# Designing a minibinder against a NadR/Ttd14 AAA domain

The target was a NadR/Ttd14 AAA domain-containing protein from Alphaproteobacteria, possibly just one domain of it. Its site combined a helical face with neighboring loops.

Target sequence: MPRFVITGASGAGKTTLLNSLKLFGYDCREEVGRQVVREQLLTGGVALPDKDAVAFRDLLFERSTAAFDVAPSSPDAVVFHDRSFLEAIAYNRIIGAPVSEEMIAAVRARRFADPVFVCAPWEKIFESDAERTHDFEFACRDFEANDAVYRAFGYELIEVPQTPVEERARFVIEQAERSLQI

Starting binder, 70 residues: MRTYTPEESFDLAIEAARDGDEERFAEILRGFSDSLLKAFLKYLNLEDDDSISRENRSRMTRVAEEILNS

Structure prediction before any mutation:
């Protein structure tokens, strides 16, 4: 069952791309971070980056693996994931929490298809002022940290062209179809 | 008058922000407690949601901050 990841820096057009893929009829699974934040805020929970970062990472990981485990509508359906449980691993580098043997085993039991689609930081989006220049540098560092984790677990990455969203969607679809023919 | 769950209210506020509908955004947020509004500001400004234009995000952030400080 082919599951592909779309990852990338904040503000790199990933959400717009995923929305386009949904319009083409693909099963797209939203990243869990917003879901966790919304849930914790609404329930008074503490699993938030600025309250209990380790609990937040644990929920991200748990929900991301659960999202992987949801069966597709058919055995041959292509699924696109907005980020993955590997980004919970990347988050550990920020918070300094250890990656447990159980987390590593869970990652190894769940394999996405190659390639992983990467939306690199798009400098044009960030160029309007000094604050946005600082935000671009942060986005690059975040991008590099996640890129390193995917590569460490043996994934092949392909950068999505920085083109209009319809062209980006066609690129992703074509590459996914090529991967499945092999 | 229809009341909304907090979850529905978050979704409606994001939709208003996406549309640039400042009046509706403010109407929804005035129903939030200060603690919920602070939490929503963090939610609104998660960097990986590019479905809201940067202009609209900036305007809505200012609106939310003004309501919080009123």
């Amino acid at each position: 069952m082919p599951r592909f990841v779309i990852t990338g820096a904040s503000g790199a057009g990933k959400t717009t791309l995923l929305n386009s893929l949904k319009l083409f009829g693909y099963d797209c699974r939203e990243e869990v971070g917003r879901q966790v934040v919304r849930e914790q805020l609404l329930t008074g929970g503490v699993a938030l980056p600025d309250k209990d970062a380790v609990a937040f990472r644990d929920l991200l990981f748990e929900r991301s693996t659960a999202a992987f485990d949801v069966a597709p509508s058919s055995p041959d359906a292509v699924v696109f994931h907005d980020r993955s449980f590997l980004e919970a691993i990347a988050y550990n580098r920020i918070i300094g929490a250890p990656v447990s043997e159980e987390m590593i085993a869970a990652v190894r039991a769940r394999r996405f298809a190659d390639p992983v689609f990467v939306c690199a930081p798009w400098e044009k989006i960030f160029e309007s002022d000094a604050e946005r220049t600082h935000d671009f540098e942060f986005a690059c560092r975040d991008f590099e940290a996640n890129d390193a984790v995917y590569r460490a677990f043996g994934y092949e990455l392909i950068e999505v062209p920085q083109t209009p969203v319809e062209e980006r969607a066609r690129f992703v679809i074509e590459q996914a179809e090529r991967s499945l023919q092999i | 008058m229809r009341t909304y769950t907090p979850e529905e209210s978050f979704d409606l506020a994001i939709e208003a922000a996406r549309d640039g509908d400042e009046e509706r955004f403010a109407e929804i947020l005035r129903g939030f407690s200060d603690s919920l509004l602070k939490a929503f500001l963090k939610y609104l400004n998660l960097e990986d949601d590019d479905s809201i234009s940067r202009e609209n995000r900036s305007r809505m952030t200012r609106v939310a901050e003004e309501i919080l400080n009123s």

The target's helical face carried Arg34, Val37, Arg38, Leu41 and Leu42. Its loop residues Pro49 and Asp50 lay to one side, and a polar region around Ser10, Lys14 and Arg83 to another.

All structures and binding effects described here were computed, and none was measured. Each design was compared with the parent sequence, meaning the best one up to that point.

## Helix 1 and the binder loop

The first design swapped binder Glu7 to Phe and Glu47 to Lys, and was predicted to bind worse. Glu7, in helix 1, had rested against target Arg38 and Leu42 and formed a salt bridge with the arginine. Loop residue Glu47 had only grazed target Ser10 and Gly11. The variant could not be placed reliably, so its contacts were unknown.

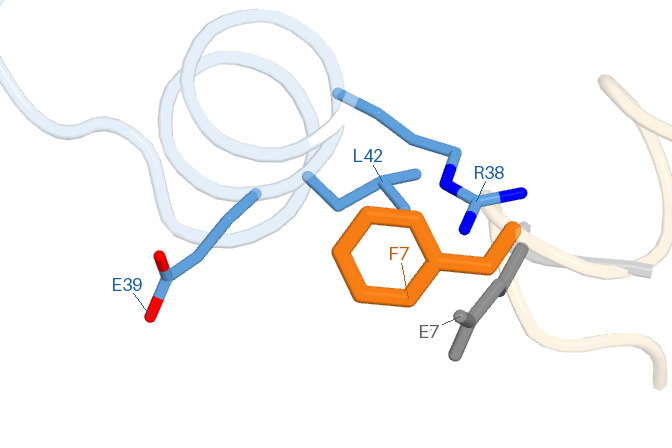
Binder Glu7 to Phe, overlaid on the parent's pose near target Arg38, Glu39 and Leu42, with the old side chain gray, the new one orange and target residues blue. Dashes in these pictures mark polar contacts in a single prediction; the text follows the consensus of the predictions, so the two can differ.

Swapping binder Glu7 to Gln alone left the modelled interaction about unchanged. Glutamine keeps glutamate's shape without its charge, suggesting that this salt bridge to target Arg38 mattered little, although the variant's placement was uncertain.

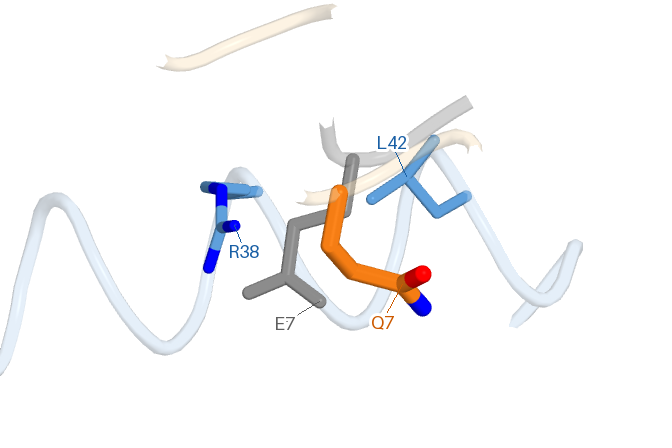
Binder Glu7 to Gln beside target Arg38 and Leu42.

Binder Asp11 to Ala was computed to be unfavorable. One helical turn along, Asp11 had also paired with target Arg38, which alanine cannot do. No dependable pose emerged, but this acid seemed the arginine's more important partner.

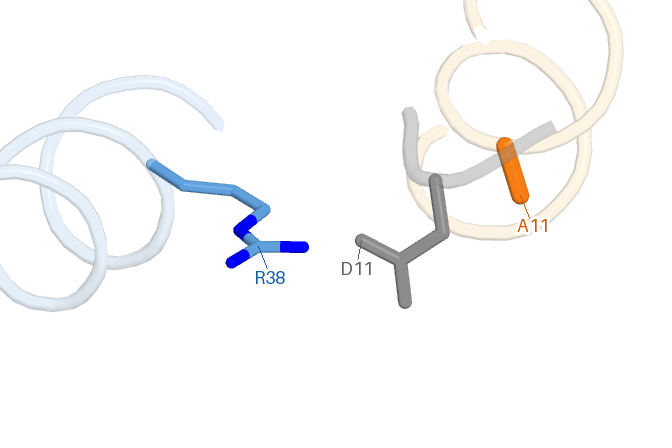
Binder Asp11 to Ala near target Arg38.

With binder Glu47 swapped to Gly, the modelled interaction got stronger. Glycine made no consistent target contact, and packing was lost between binder Glu7, Ala39 and Leu46 and target Arg38, Leu41 and Arg34, respectively. The contacts did not explain the gain; glycine may have let the loop bend more easily. Gly47 entered the parent sequence.

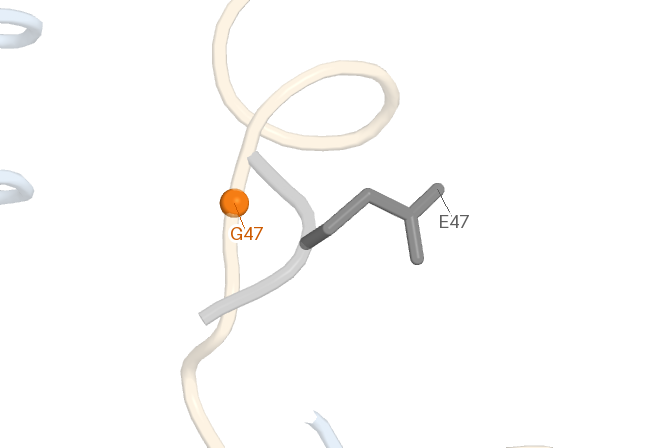
Binder Glu47 to Gly, with the old binder superimposed on the new pose and no target residue near enough to draw.

The next design combined binder Glu7 to His with Asp49 to Glu, and was predicted to bind far worse. Glu7 had been touching target Leu42, and Asp49, in the loop, had lain against target Arg34. Without a trustworthy pose, neither the new ring nor the longer acid could be singled out.

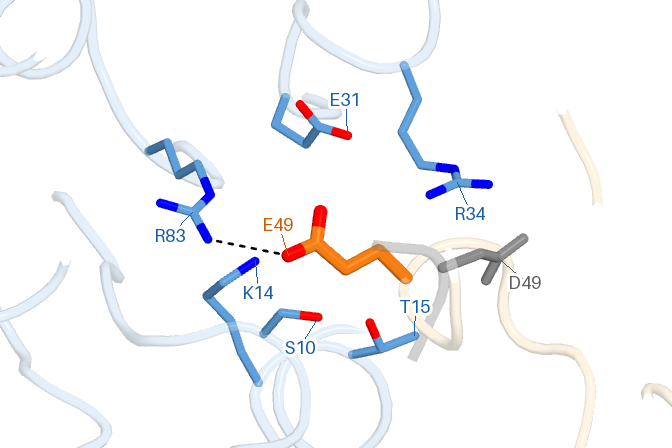
Binder Asp49 to Glu among target Ser10, Lys14, Thr15, Glu31, Arg34 and Arg83.

## The target's helical face and adjoining loop

Binder Lys42 to Arg weakened the modelled interaction. In helix 3, both side chains leaned on target Leu41 and formed a salt bridge with target Asp50. Arginine, however, also brought its positive charge near target Lys51, a plausible source of repulsion.

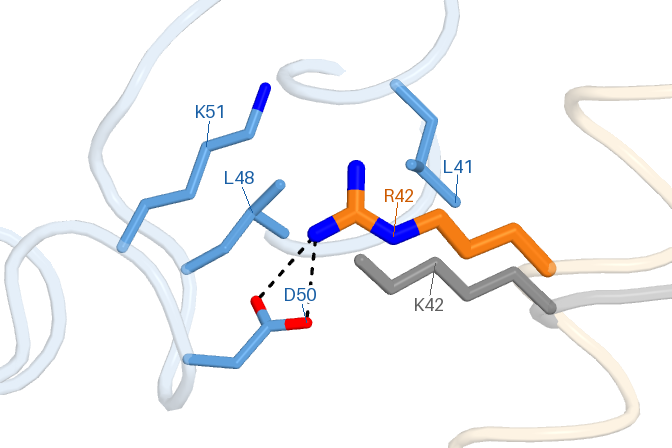
Binder Lys42 to Arg beside target Leu41, Leu48, Asp50 and Lys51.

Swapping binder Glu7 to Lys and Phe10 to Gln was computed to be highly unfavorable. Both original residues had touched target Leu42, and the Phe10 ring had also covered target Arg38. The model found no reliable placement. Losing a nonpolar ring or adding positive charge near an arginine could each have contributed.

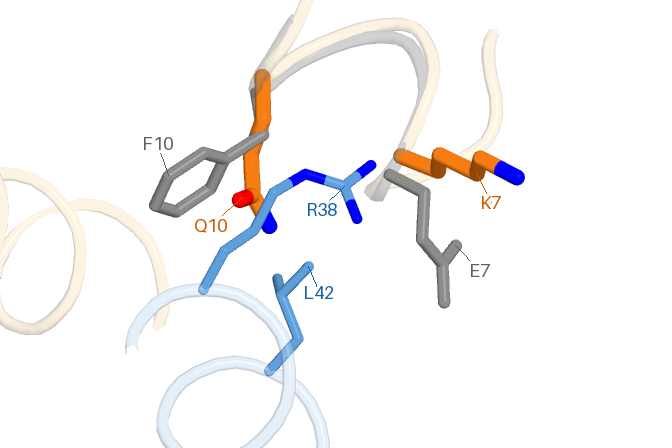
Binder Glu7 to Lys and Phe10 to Gln, overlaid on the parent's pose near target Arg38 and Leu42.

A design with binder Ala39 to Lys and Asp48 to Val was predicted to bind far better. Ala39, in helix 3, had scarcely reached target Leu41, whereas lysine lay against target Leu41 and Leu42. Asp48 had formed salt bridges with target Arg34 and Arg83 at the start, but had no lasting contact in the current parent; valine now met target Val37. Both swaps added nonpolar contact, a likely benefit, though their shares could not be separated. Both were carried forward.

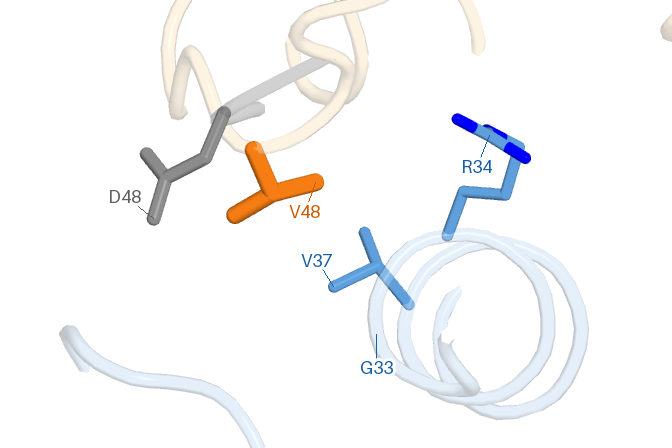
Binder Asp48 to Val near target Gly33, Arg34 and Val37, with the old binder superimposed on the new pose.

Binder Leu46 to His made little difference to predicted binding. Leucine, in helix 3, had contacted target Pro49, and histidine reached target Val37 and Asp50 as well. The salt bridge from binder Lys42 to target Asp50 disappeared, perhaps offsetting the wider contact. Leucine stayed.

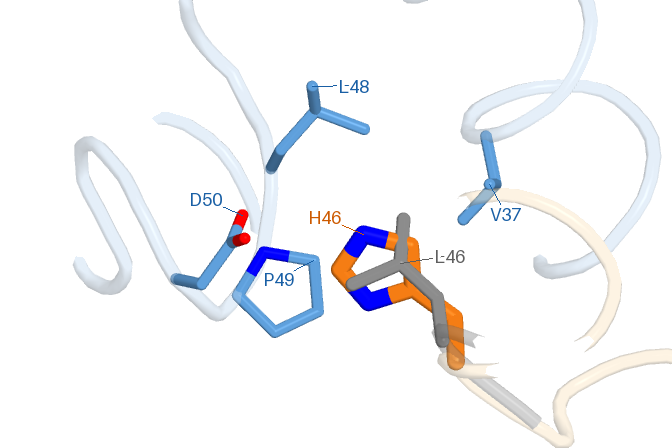
Binder Leu46 to His beside target Val37, Leu48, Pro49 and Asp50.

The modelled interaction became much weaker with binder Phe10 to Glu and Tyr43 to Trp. Tyr43, in helix 3, had spanned target Arg34, Val37, Arg38 and Leu41, while Phe10 had covered target Arg38 and Leu42. Tryptophan may have been too bulky, or glutamate too polar beside leucine, but no credible pose was available to check either idea.

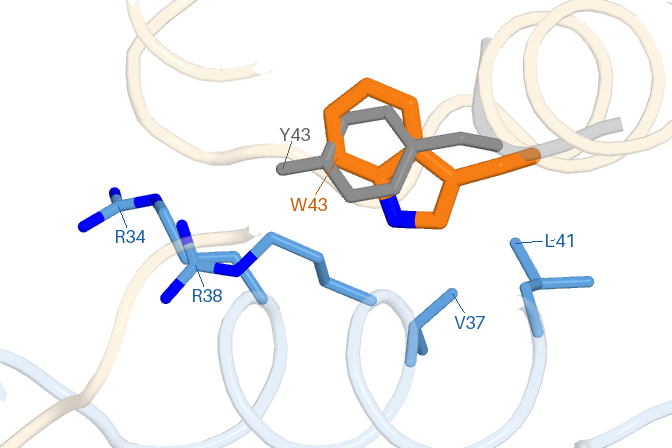
Binder Tyr43 to Trp, overlaid on the parent's pose near target Arg34, Val37, Arg38 and Leu41.

Binder Leu46 to Tyr, together with Arg54 to Pro, was computed to be favorable. Where leucine had met only target Pro49, tyrosine nestled among target Val37, Leu41, Leu48, Pro49 and Asp50, and hydrogen-bonded to that aspartate. A large ring with a polar tip appeared to suit this mixed surface. In helix 4, Pro54 gave up arginine's salt bridges to target Glu131 and Asp135 and sat against target Gly11. Binder Lys39 also gained a hydrogen bond to the backbone of target Leu41. Neither swap was isolated, and both joined the parent sequence.

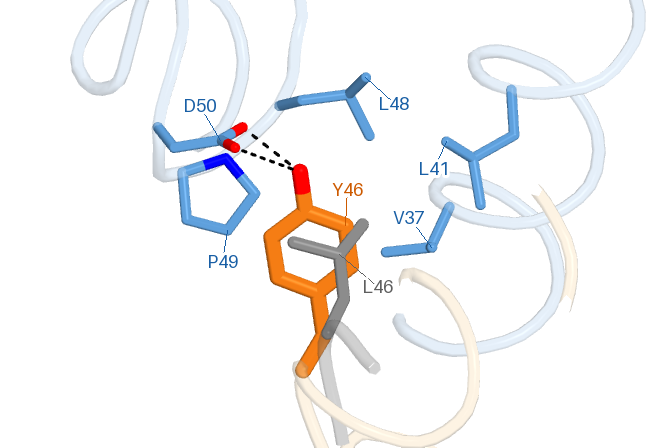
Binder Leu46 to Tyr among target Val37, Leu41, Leu48, Pro49 and Asp50.

## The Ser10 region and the binder's helices

Changing binder Phe10 to Leu and Pro54 to Phe gave a design predicted to bind far worse. Leu10 kept contact with target Leu42 but not Arg38, and binder Lys39 lost its hydrogen bond. Phe54 touched target Ser10 and Phe126 in addition to Gly11, so more contact at that position did not ensure a better design.

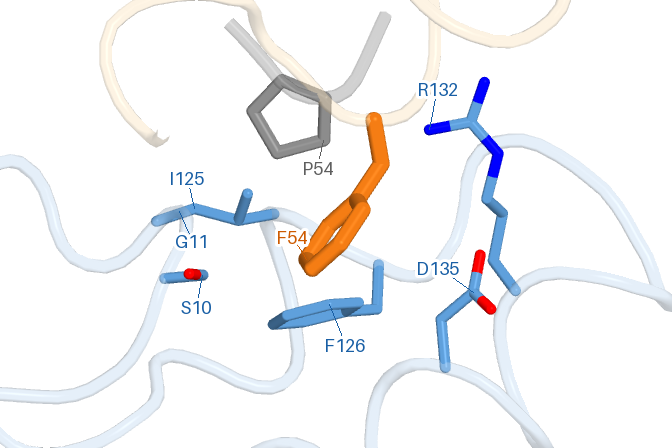
Binder Pro54 to Phe near target Ser10, Gly11, Ile125, Phe126, Arg132 and Asp135.

Binder Pro6 to Leu with Tyr46 to Met greatly weakened the modelled interaction. Leu6, in helix 1, met target Leu42 more fully than proline had. Methionine retained only target Val37 and Pro49 from tyrosine's contacts, and binder Val48 lost touch with target Gly33 and Arg34. These losses were the likelier cause.

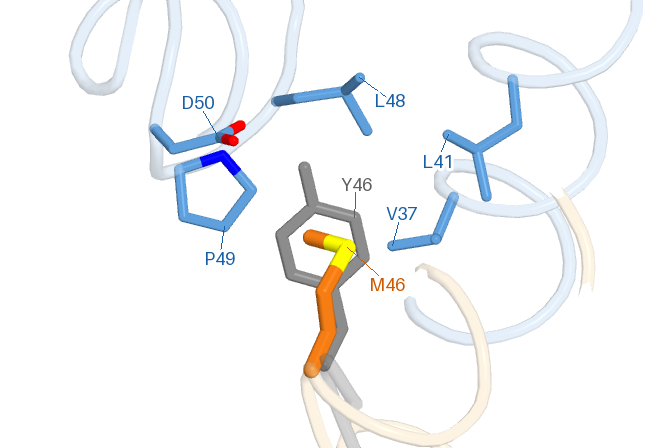
Binder Tyr46 to Met among target Val37, Leu41, Leu48, Pro49 and Asp50.

The swap of binder Asp50 to Ser was computed to be roughly neutral. This loop aspartate had formed salt bridges with target Lys14 and Arg83, but sat near the negative charge of target Asp82. Serine instead touched target Ser10 and hydrogen-bonded to target Lys14 and Glu31, apparently an even trade. The parent kept aspartate.

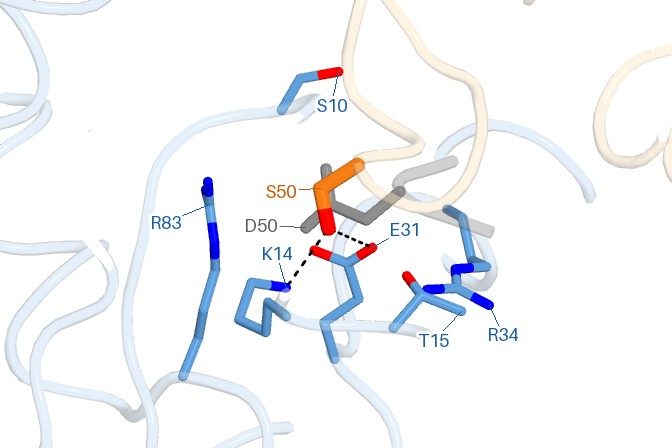
Binder Asp50 to Ser among target Ser10, Lys14, Thr15, Glu31, Arg34 and Arg83.

With binder Leu36 to Val and Ser58 to Ala, the design was predicted to bind worse. The originals, in helices 3 and 4, had only brushed target Leu42 and Arg132, respectively, and the smaller replacements made no regular contact. Binder Phe10 lost target Arg38 and binder Lys39 lost its hydrogen bond, suggesting an indirect effect on how the helices sat.

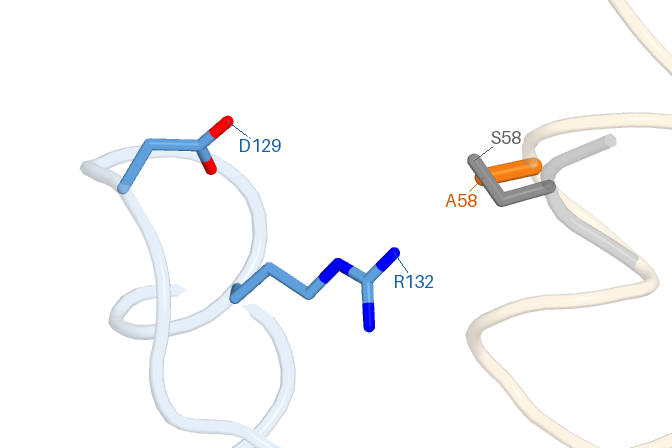
Binder Ser58 to Ala near target Asp129 and Arg132.

## Helix 3 against target Val37 and Leu41

Binder Tyr43 to Glu plus Tyr46 to Phe was computed to be strongly unfavorable. Glu43 gained a salt bridge to target Arg38 and touched target Val37, but lost tyrosine's contacts with target Arg34 and Leu41. Phe46, lacking the hydroxyl, lost the hydrogen bond to target Asp50 and contact with target Leu41 and Leu48. The new charge pair apparently could not compensate.

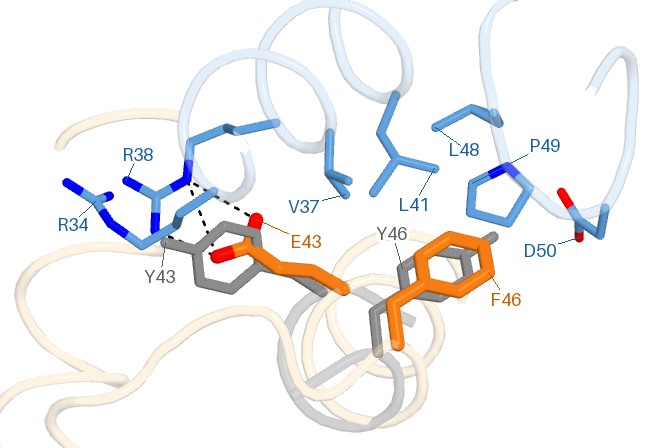
Binder Tyr43 to Glu and Tyr46 to Phe near target Arg34, Val37, Arg38, Leu41, Leu48, Pro49 and Asp50.

The modelled interaction got weaker with binder Arg18 to Tyr and Tyr46 to Ile. In helix 1, Tyr18 removed a positive charge near target Arg34, touched target Thr15 and hydrogen-bonded to target Asn19. Ile46, like methionine, reached only target Val37 and Pro49, which probably outweighed those gains.

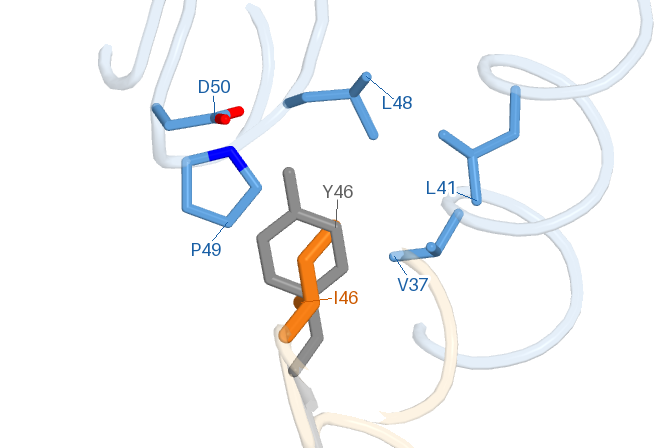
Binder Tyr46 to Ile among target Val37, Leu41, Leu48, Pro49 and Asp50.

## What this target wanted from a binder

The best design carried Lys39, Tyr46, Gly47, Val48 and Pro54. It was predicted to bind far better than the start, with a confidently modelled interface.

Final binder: MRTYTPEESFDLAIEAARDGDEERFAEILRGFSDSLLKKFLKYLNYGVDDSISPENRSRMTRVAEEILNS

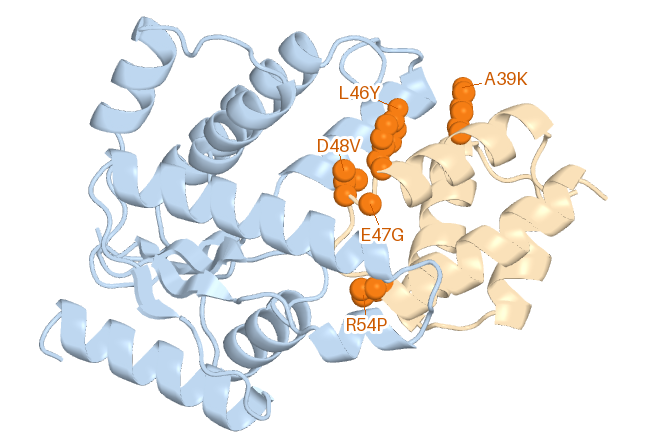
The final complex, with the target pale blue, the binder pale orange and side chains that differ from the start as orange spheres.

The predictions favored broad coverage of the target's helical face: aromatic rings at binder positions 10 and 43, the long chain of Lys39 over target Leu41, and nonpolar Val48 against target Val37. They also favored tyrosine at binder position 46, filling the space beside target Pro49 and hydrogen-bonding to target Asp50. Evidence for these choices, and for binder Pro54, came from paired swaps.

Single swaps supported an acid at binder position 11 facing target Arg38, lysine at 42 facing target Asp50, and glycine at 47. Binder position 7 tolerated glutamine, and position 50 accepted either aspartate or serine.

The predictions argued against arginine at binder position 42, near target Lys51, and, less directly, against trimming binder Leu36 and Ser58 together. Above all, they disfavored designs that replaced binder Phe10, Tyr43 or Tyr46, even when those designs gained a salt bridge or hydrogen bond.